The target is a DUF3263 domain-containing protein from Actinoalloteichus, or possibly one domain of it: MTTAWPPDDPEEQVAAVRFATSWWRYPGSLEQAARERYGVTGARFWQGINSLITERHVMAALPNECNRLLRLRDRRRVARTRRRGGYRDCG

The starting design is a 64-residue minibinder: QSLFDKMFDIIVPYALTEEDGEDYDKAVTQAANIFQNWAQNSMGDEEKGKKALKKIRKILAKLQ

The predicted pose of the binder on its target:
Amino acid sequence: MTTAWPPDDPEEQVAAVRFATSWWRYPGSLEQAARERYGVTGARFWQGINSLITERHVMAALPNECNRLLRLRDRRRVARTRRRGGYRDCG
Amino acid sequence: QSLFDKMFDIIVPYALTEEDGEDYDKAVTQAANIFQNWAQNSMGDEEKGKKALKKIRKILAKLQ
């Protein structure tokens, strides 16, 4: 049986984020690893990573990795918000 | 910035976005597979890396 996703164990949470920034070094696809280790698809794996990179203890353990991922995510979210159009506010 | 980092930095932001549907997930998976295949089988081959990056950009540009 696979563990819950995202994992509840703090050390497993850190390990998951570390893997997310180094997955390409390992044999087999990320999707295969996500299924075998965590019982999830690649998409669900990344969704879990998204929730983990905001956890304080994960940030403390992997500050460079978490900050890189957050910066990239935030840049993408801002670009999506701008594409949805502006807003009007009589100021 | 290396071709590796360029591809990583382009793909991961899309992967971390959880709000989109099946077409979004398929595009991200396709891009990640292209990157991983290059990284595992052709890392150091700059011409193949440039081709992989071009494919990845094209795939993800549809999601803008």
């Amino acid at each position: 049986m696979t563990t819950a996703w995202p994992p509840d164990d703090p050390e497993e949470q850190v390990a998951a984020v570390r893997f997310a920034t180094s997955w390409w070094r390992y044999p087999g696809s990320l999707e295969q690893a996500a299924r075998e280790r965590y019982g999830v698809t690649g998409a669900r794996f990344w969704q879990g990573i998204n929730s983990l990179i905001t956890e304080r203890h994960v940030m403390a353990a992997l500050p460079n990795e978490c900050n890189r991922l957050l910066r990239l995510r935030d840049r993408r979210r801002v670009a999506r918000t701008r594409r949805r159009g502006g807003y009007r506010d009589c100021g | 910035q290396s071709l590796f980092d360029k591809m990583f930095d382009i793909i991961v932001p899309y992967a971390l976005t959880e709000e989109d549907g099946e077409d979004y997930d398929k595009a991200v998976t396709q891009a990640a597979n292209i990157f991983q295949n290059w990284a595992q089988n052709s890392m150091g081959d700059e011409e193949k890396g440039k081709k992989a990056l071009k494919k990845i950009r094209k795939i993800l540009a549809k999601l803008q």

The site is largely helical. The target offers aromatic surfaces at Trp23, Trp24 and Trp46, hydrophobic side chains at Leu69 and Leu72, a loop from Tyr26 to Ser29, and a series of arginines from Arg68 to Arg84. The binder meets it with two helices and nearby loops.

All structures and changes in binding here are computed predictions, not measurements. Each trial alters the best design so far, called the reference. Replaced residues are always the binder's, and the residues they touch are the target's.

## Trial 1

What happens with tyrosine in place of Phe8, isoleucine in place of Leu16 and threonine in place of Gln64? Phe8 rests on Thr21 and Arg68, Leu16 nestles among Trp46, Ile49, Asn50, Leu69 and Arg73, and the terminal Gln64 grazes the arginines.

The modelled interface is about the same, and the starting design remains the reference. Tyr8 reaches Trp23 and Trp24, Ile16 keeps leucine's partners, and Thr64 hydrogen-bonds to Arg84. Similar side chains seem able to do similar work at positions 8 and 16.

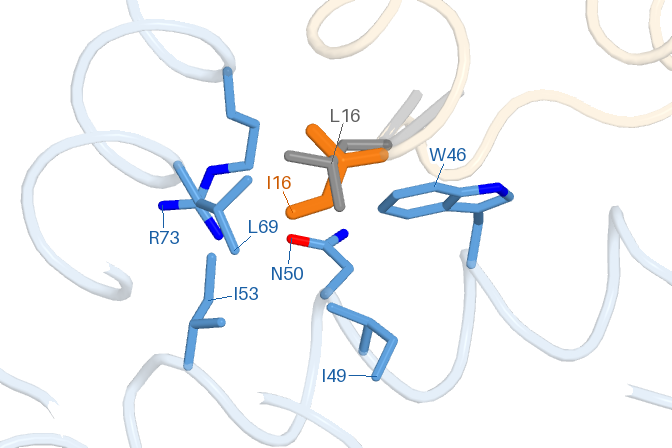
Isoleucine in place of Leu16 near Trp46, Ile49 and Leu69, with the old side chain gray, the new one orange and target residues blue. The close-ups each come from a single predicted structure, whose polar contacts are dashed; the text goes by what most predictions agree on, which may be fewer bonds.

## Trial 2

Tyr14 in the first helix lies against Arg76, while Asp20 and Gln64 have little or no contact. What follows from alanine in place of Tyr14, glutamate in place of Asp20 and methionine in place of Gln64?

The modelled interface holds level, so the reference stays. Ala14 still touches Arg76, suggesting that the ring is dispensable, and the other two positions remain largely unengaged.

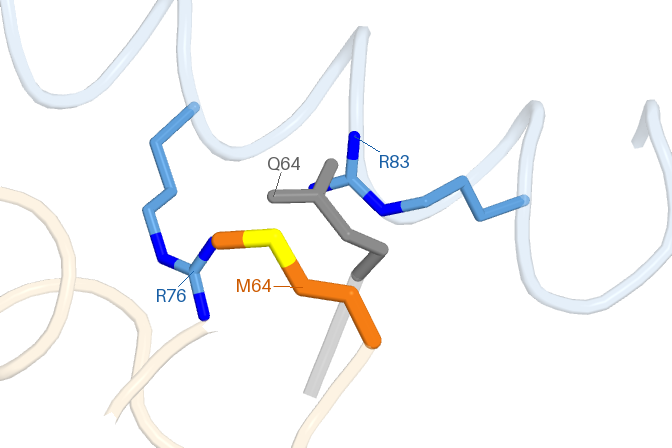
Methionine in place of Gln64, with the target's Arg76 and Arg83.

## Trial 3

On the second helix, Thr29 scarcely reaches Glu31, and Ala32 only brushes Trp23. What does glutamine in place of each do?

The modelled interface improves, and both replacements enter the reference. Gln29 hydrogen-bonds to Glu31, and Gln32 lies against Trp23. The longer side chains probably span gaps that the short ones left open, though their contributions cannot be separated.

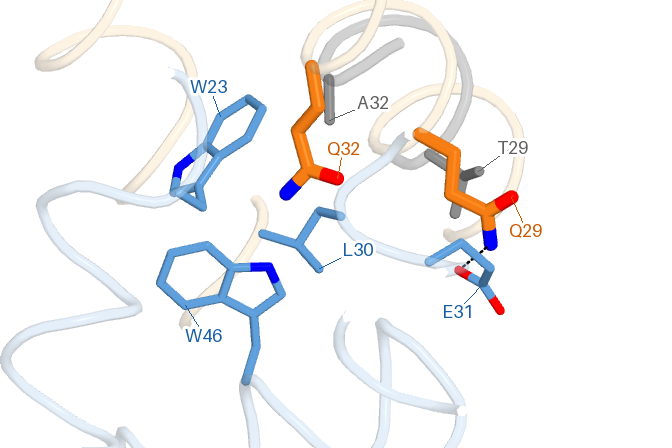
Glutamine in place of both Thr29 and Ala32, near the target's Trp23, Leu30 and Glu31.

## Trial 4

How does the design fare with leucine in place of Phe4, which touches Trp24, and tyrosine in place of Asp9, which pairs with Arg68 and touches Leu72?

There is no clear change in the modelled interface, and the reference stands. Leu4 keeps Trp24, and Tyr9 leans on Arg68 and Leu72. Arg68 loses its salt bridges to binder positions 5 and 9, so either they matter little or the ring's packing compensates.

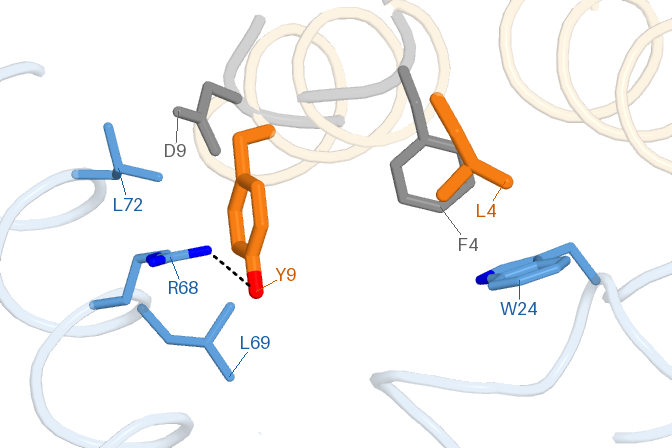
Leucine in place of Phe4 and tyrosine in place of Asp9, with the target's Trp24, Arg68 and Leu72.

## Trial 5

Asp9 pairs with Arg68, and the loop residue Glu19 with Arg80 and Arg84. What comes of glutamine in place of Asp9 and aspartate in place of Glu19?

The modelled interface deteriorates, and neither is kept. Gln9 retains only Leu72, while Asp19 hardly reaches Arg80. Since position 9 gives up its charge harmlessly in trial 4, the shorter acid at 19 is the likelier cause.

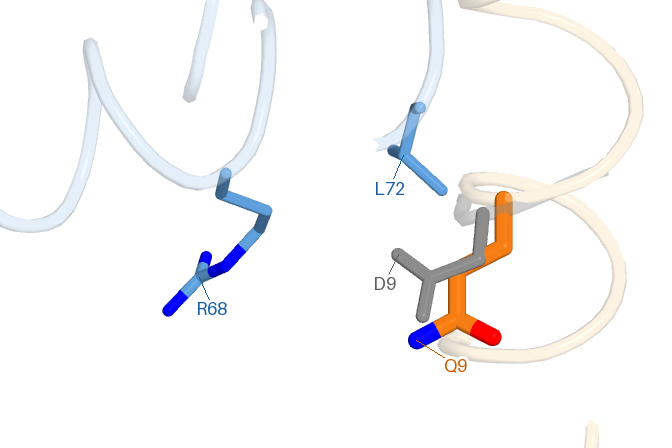
Glutamine in place of Asp9, beside the target's Arg68 and Leu72.

## Trial 6

What about aspartate in place of Tyr14, which lies on Arg76, with isoleucine in place of Leu16, which sits in the pocket beside Trp46?

The pair is dropped because the modelled interface deteriorates. Asp14 gains a salt bridge to Arg76, but the binder's Thr17 and Gln64 lose their hydrogen bonds to that arginine, and Ile16 loses Ile49, Leu69 and the backbone bond to Asn50. Isoleucine is tolerated in trial 1, so the aspartate or the combination may be responsible.

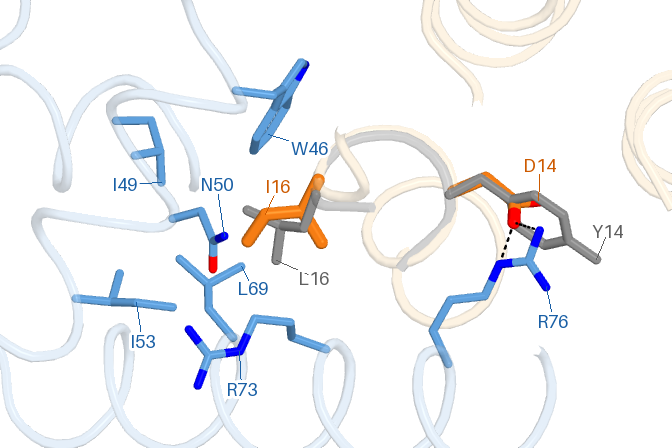
Aspartate in place of Tyr14 and isoleucine in place of Leu16, with the target's Trp46, Asn50 and Arg76.

## Trial 7

Pro13 touches Leu72 and Arg76, Tyr14 touches Arg76, and Gln40 bonds to the backbone of Trp24 and Tyr26. What results from valine in place of Pro13, tryptophan in place of Tyr14 and leucine in place of Gln40?

The modelled interface deteriorates sharply, leaving the reference as it is. The binder cannot be placed reliably on the target, so there are no contacts to show which replacement does the damage.

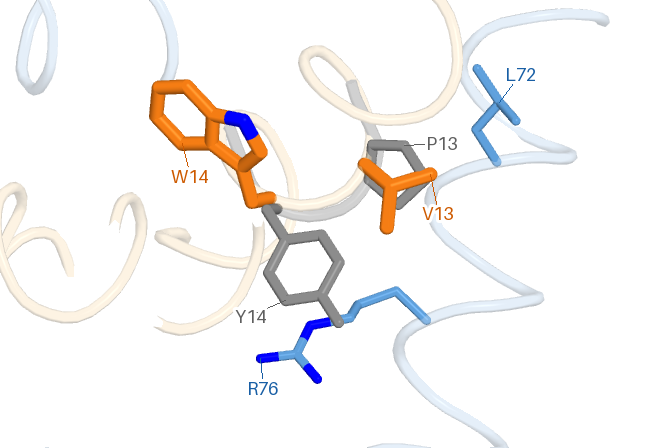
Valine in place of Pro13 and tryptophan in place of Tyr14, with the target's Leu72 and Arg76.

## Trial 8

Asp5 pairs with Arg68, Glu19 pairs with Arg80 and Arg84, and Gln32 rests on Trp23. How do glutamine in place of Asp5, leucine in place of Glu19 and arginine in place of Gln32 fare?

Together they make the modelled interface deteriorate, and none carries forward. Arg32 gains a salt bridge to Glu31, but Gln5 and Leu19 merely touch Arg68 and Arg80. The new charge pair apparently cannot repay those lost.

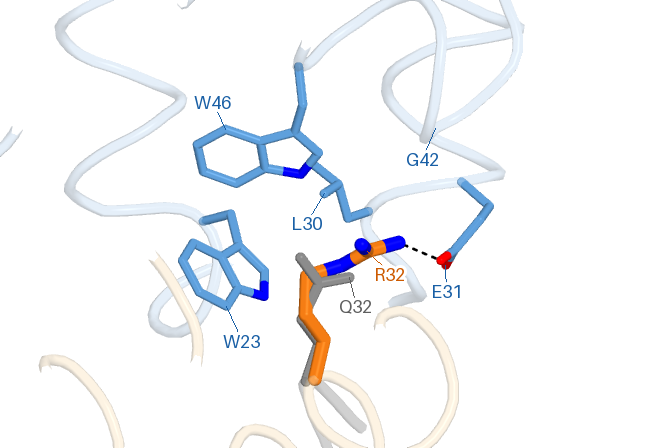
Arginine in place of Gln32, near the target's Trp23, Leu30 and Glu31.

## Trial 9

Ala15 touches Trp46, and Gln29 hydrogen-bonds to Glu31. What is the effect of leucine in place of Ala15 and methionine in place of Gln29?

The modelled interface comes out much the same, and the reference is retained. Leu15 stays on Trp46 and Met29 meets Glu31 and Gly42, but the hydrogen bond to Glu31 goes, as does the one from the binder's Leu16 to Asn50. Added packing may offset these losses.

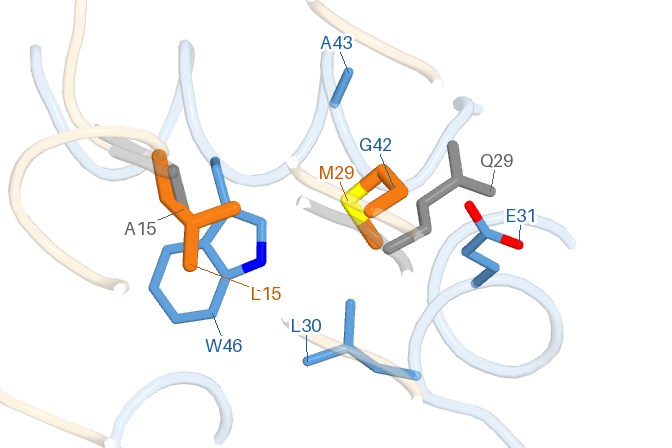
Leucine in place of Ala15 and methionine in place of Gln29, with the target's Glu31, Gly42 and Trp46.

## Trial 10

Pro13 sits against Leu72 and Arg76, and Gln40 bonds to the backbone at Trp24 and Tyr26. What happens with glycine in place of Pro13 and asparagine in place of Gln40?

The modelled interface improves, making this the reference. Both new residues only skim their old partners, so the contacts do not explain the gain. Removing proline's rigid ring might let the end of the first helix settle differently.

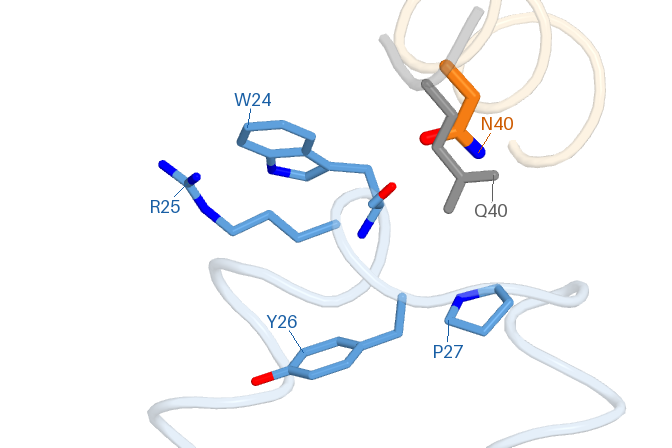
Asparagine in place of Gln40, beside the target's Trp24 and Tyr26.

## Trial 11

Phe4 touches Trp24, the loop residue Glu18 now only grazes the surface around Ala43 and Trp46, and Leu63 has no steady partner. What follows from alanine in place of Phe4, leucine in place of Glu18 and isoleucine in place of Leu63?

All three join the reference, as the modelled interface improves. Ala4 still meets Trp24, Leu18 settles on Ala43, and Ile63 brushes Arg76, while the binder's Phe8 gains Leu69. Leucine plausibly suits the nonpolar Ala43 better than an acid does, but its effect is not isolated.

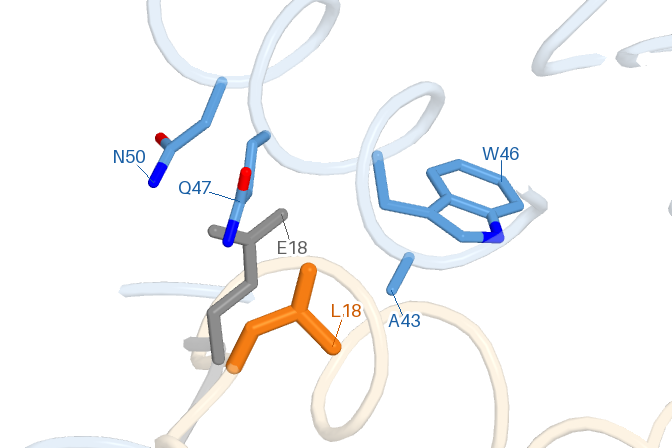
Leucine in place of Glu18, near the target's Ala43, Trp46 and Asn50.

## Trial 12

Met43, in a loop, lies on Trp24, and the backbone of Gln64 now bonds to Arg76 and Arg80. What do leucine in place of Met43 and phenylalanine in place of Gln64 bring?

The modelled interface deteriorates greatly, and both are discarded. Neither new residue holds a steady contact, and the binder's Glu19 loses its salt bridge to Arg84. The binder seems to loosen at both the tryptophan patch and the arginines.

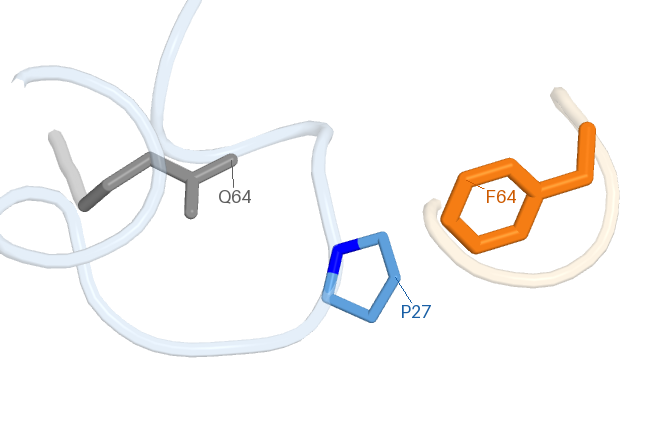
Phenylalanine in place of Gln64, with the old binder laid onto the new pose and the target's Pro27 drawn.

## Trial 13

Glu19 pairs with Arg80 and Arg84, while Gln36 on the second helix bonds to the backbone of Trp23, Tyr26 and Gly28. What about leucine in place of Glu19 and methionine in place of Gln36?

A large deterioration of the modelled interface leaves the reference unchanged. Leu19 touches Arg80, and Met36 touches Trp23 and Trp24, but the salt bridges and hydrogen bonds are gone. Nonpolar packing appears a poor substitute for them.

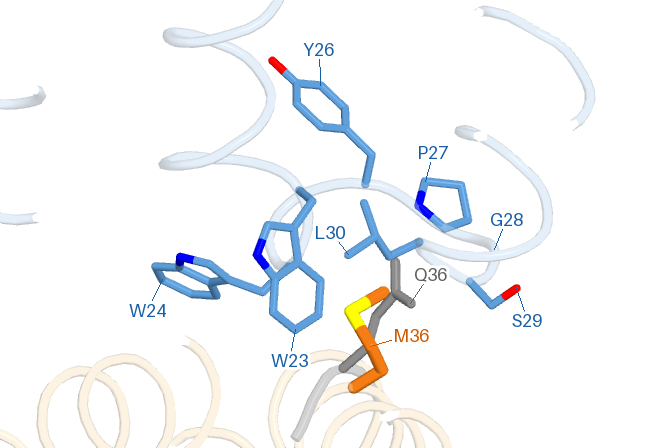
Methionine in place of Gln36, with the target's Trp23, Trp24, Tyr26 and Gly28.

## Trial 14

Asp25 just reaches Ala43, and Ile63 just reaches Arg76. How does the design respond to alanine in place of each?

The modelled interface is essentially unchanged, and the reference stays. Neither alanine has a steady partner, which suggests that these glancing contacts contribute little.

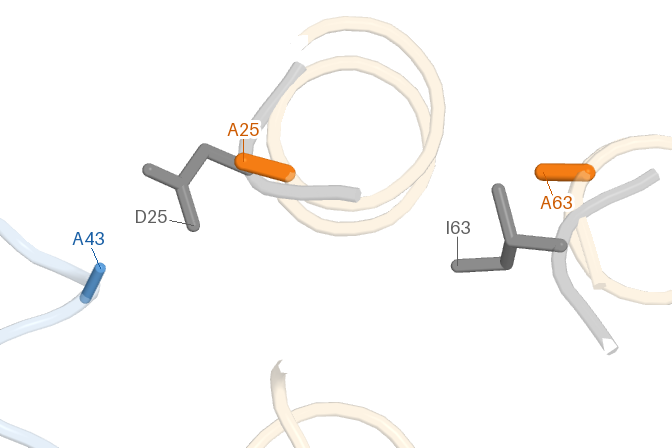
Alanine in place of both Asp25 and Ile63, with the target's Ala43.

## Trial 15

Asp9 pairs with Arg68, Glu19 pairs with Arg80 and Arg84, and Phe35 rests on Trp23 and Trp24. What results from valine in place of Asp9, arginine in place of Glu19 and alanine in place of Phe35?

The modelled interface deteriorates steeply, and the set is dropped. Val9 keeps only Leu72, Ala35 keeps only Trp23, and Arg19 puts a positive charge beside Arg80. Repulsion and lost aromatic packing probably both contribute.

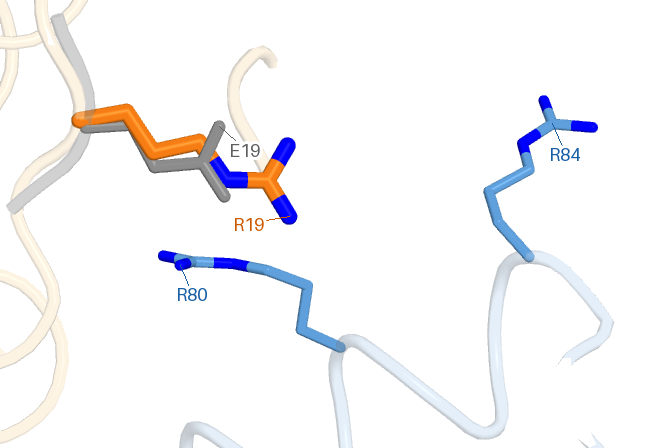
Arginine in place of Glu19, with the target's Arg80 and Arg84.

## Trial 16

Phe8 now sits among Thr21, Trp24, Arg68, Leu69 and Leu72, and Phe35 lies against Trp23 and Trp24. What comes of methionine in place of Phe8 and tyrosine in place of Phe35?

Mild as they look, the modelled interface deteriorates severely, and neither is kept. Met8 holds only Trp24 and Arg68, while Tyr35 keeps both tryptophans. The binder's Asp5 and Gln36 also lose bonds. Poorer filling at position 8 is a likely cause, though the added hydroxyl at 35 may matter too.

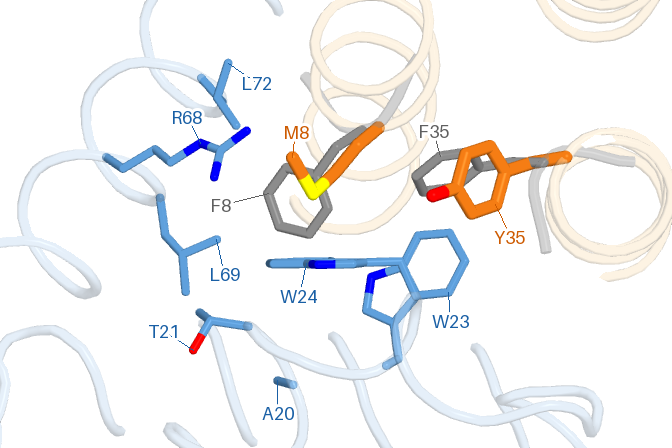
Methionine in place of Phe8 and tyrosine in place of Phe35, among the target's Trp23, Trp24, Arg68 and Leu69.

## Trial 17

Phe8 and Phe35 share Trp24, and Glu19 pairs with Arg80 and Arg84. What happens with lysine in place of Phe8, leucine in place of Glu19 and alanine in place of Phe35?

The reference stands, since the modelled interface deteriorates by a wide margin. Lys8 bonds to the backbone of Thr21 but leaves Leu69 and Leu72, Leu19 has no steady contact, and Ala35 keeps only Trp24. Hydrophobic packing and charge pairing seem to suffer together.

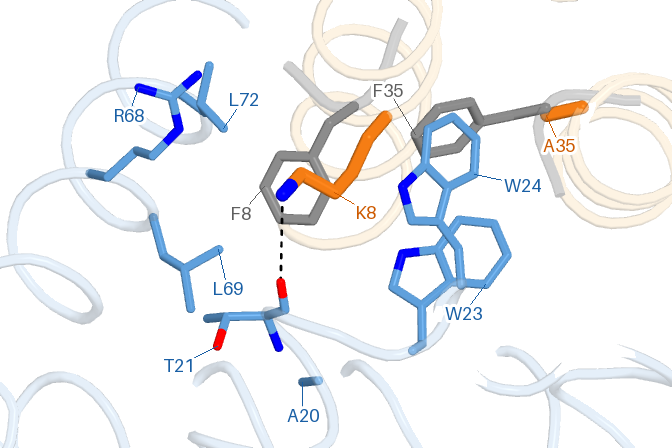
Lysine in place of Phe8 and alanine in place of Phe35, near the target's Thr21, Trp23 and Trp24.

## Trial 18

Along the first helix, Phe8 reaches Trp24 and Leu69, Ala15 touches Trp46, and Leu16 sits between Trp46, Leu69 and Arg73. How do tyrosine in place of Phe8, glycine in place of Ala15 and arginine in place of Leu16 fare?

The modelled interface deteriorates drastically, and none is adopted. No dependable binding arrangement emerges, so any reason is conjecture. Tyrosine is tolerated in trial 1, which casts more suspicion on a positive charge in the largely hydrophobic pocket, or on glycine loosening the helix.

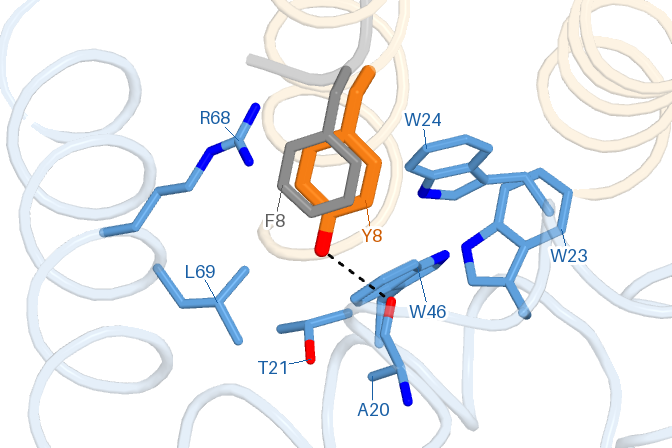
Tyrosine in place of Phe8, with the target's Thr21, Trp24 and Arg68.

## Trial 19

On the second helix, Tyr24 only brushes Arg80, and Asp25 grazes Ala43. What is the effect of glutamate in place of Tyr24 and isoleucine in place of Asp25?

The modelled interface improves, and both pass into the reference. Glu24 forms a salt bridge with Arg80, while Ile25 still makes scant contact with Ala43. The new charge pair is the more evident explanation, although the two are not tested apart.

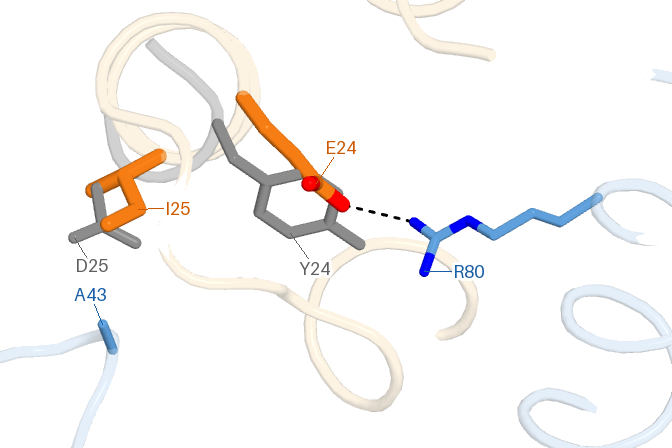
Glutamate in place of Tyr24 and isoleucine in place of Asp25, with the target's Ala43 and Arg80.

## What the predictions favor

The best design combines the replacements of trials 3, 10, 11 and 19: QSLADKMFDIIVGYALTLEDGEDEIKAVQQAQNIFQNWANNSMGDEEKGKKALKKIRKILAKIQ

Its interface is confidently modelled and is predicted to be far better than that of the starting design.

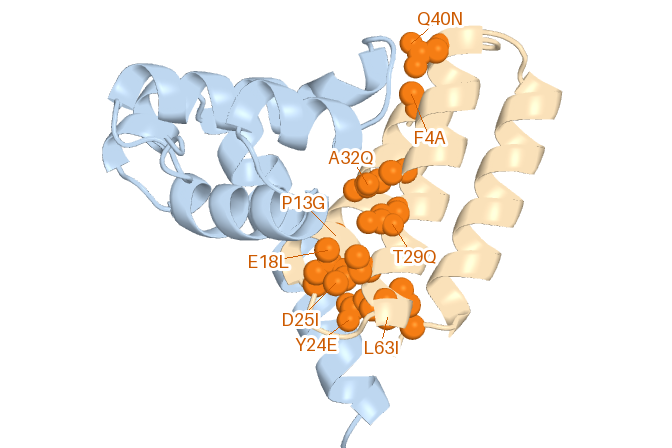
The whole final complex, with the target pale blue, the binder pale orange and side chains that differ from the start as orange spheres.

The predictions favor a hydrophobic core at the interface. The binder's Phe8 lies between the target's Trp24, Leu69 and Leu72, Phe35 covers Trp23 and Trp24, and the aliphatic Leu16 fills the pocket beside Trp46. Along the second helix they favor long, neutral polar side chains, with Gln29 reaching Glu31, Gln32 resting on Trp23, and Gln36 bonding to the target's backbone.

Facing Arg80 and Arg84, they favor acids with enough reach, as in the binder's Glu19 and Glu24. Every trial that replaces Glu19 worsens the modelled interface, whereas the salt bridges to Arg68 appear more negotiable. Binder positions 4, 13 and 14 can be small.

Because the replacements all come in groups, these assignments remain inferences. With that caution, the predictions argue against shortening, neutralizing or reversing the acid at binder position 19, removing the rings at 8 and 35, putting positive charge at 8 or 16, making 36 nonpolar, or giving up the contacts of Met43 and Gln64 together.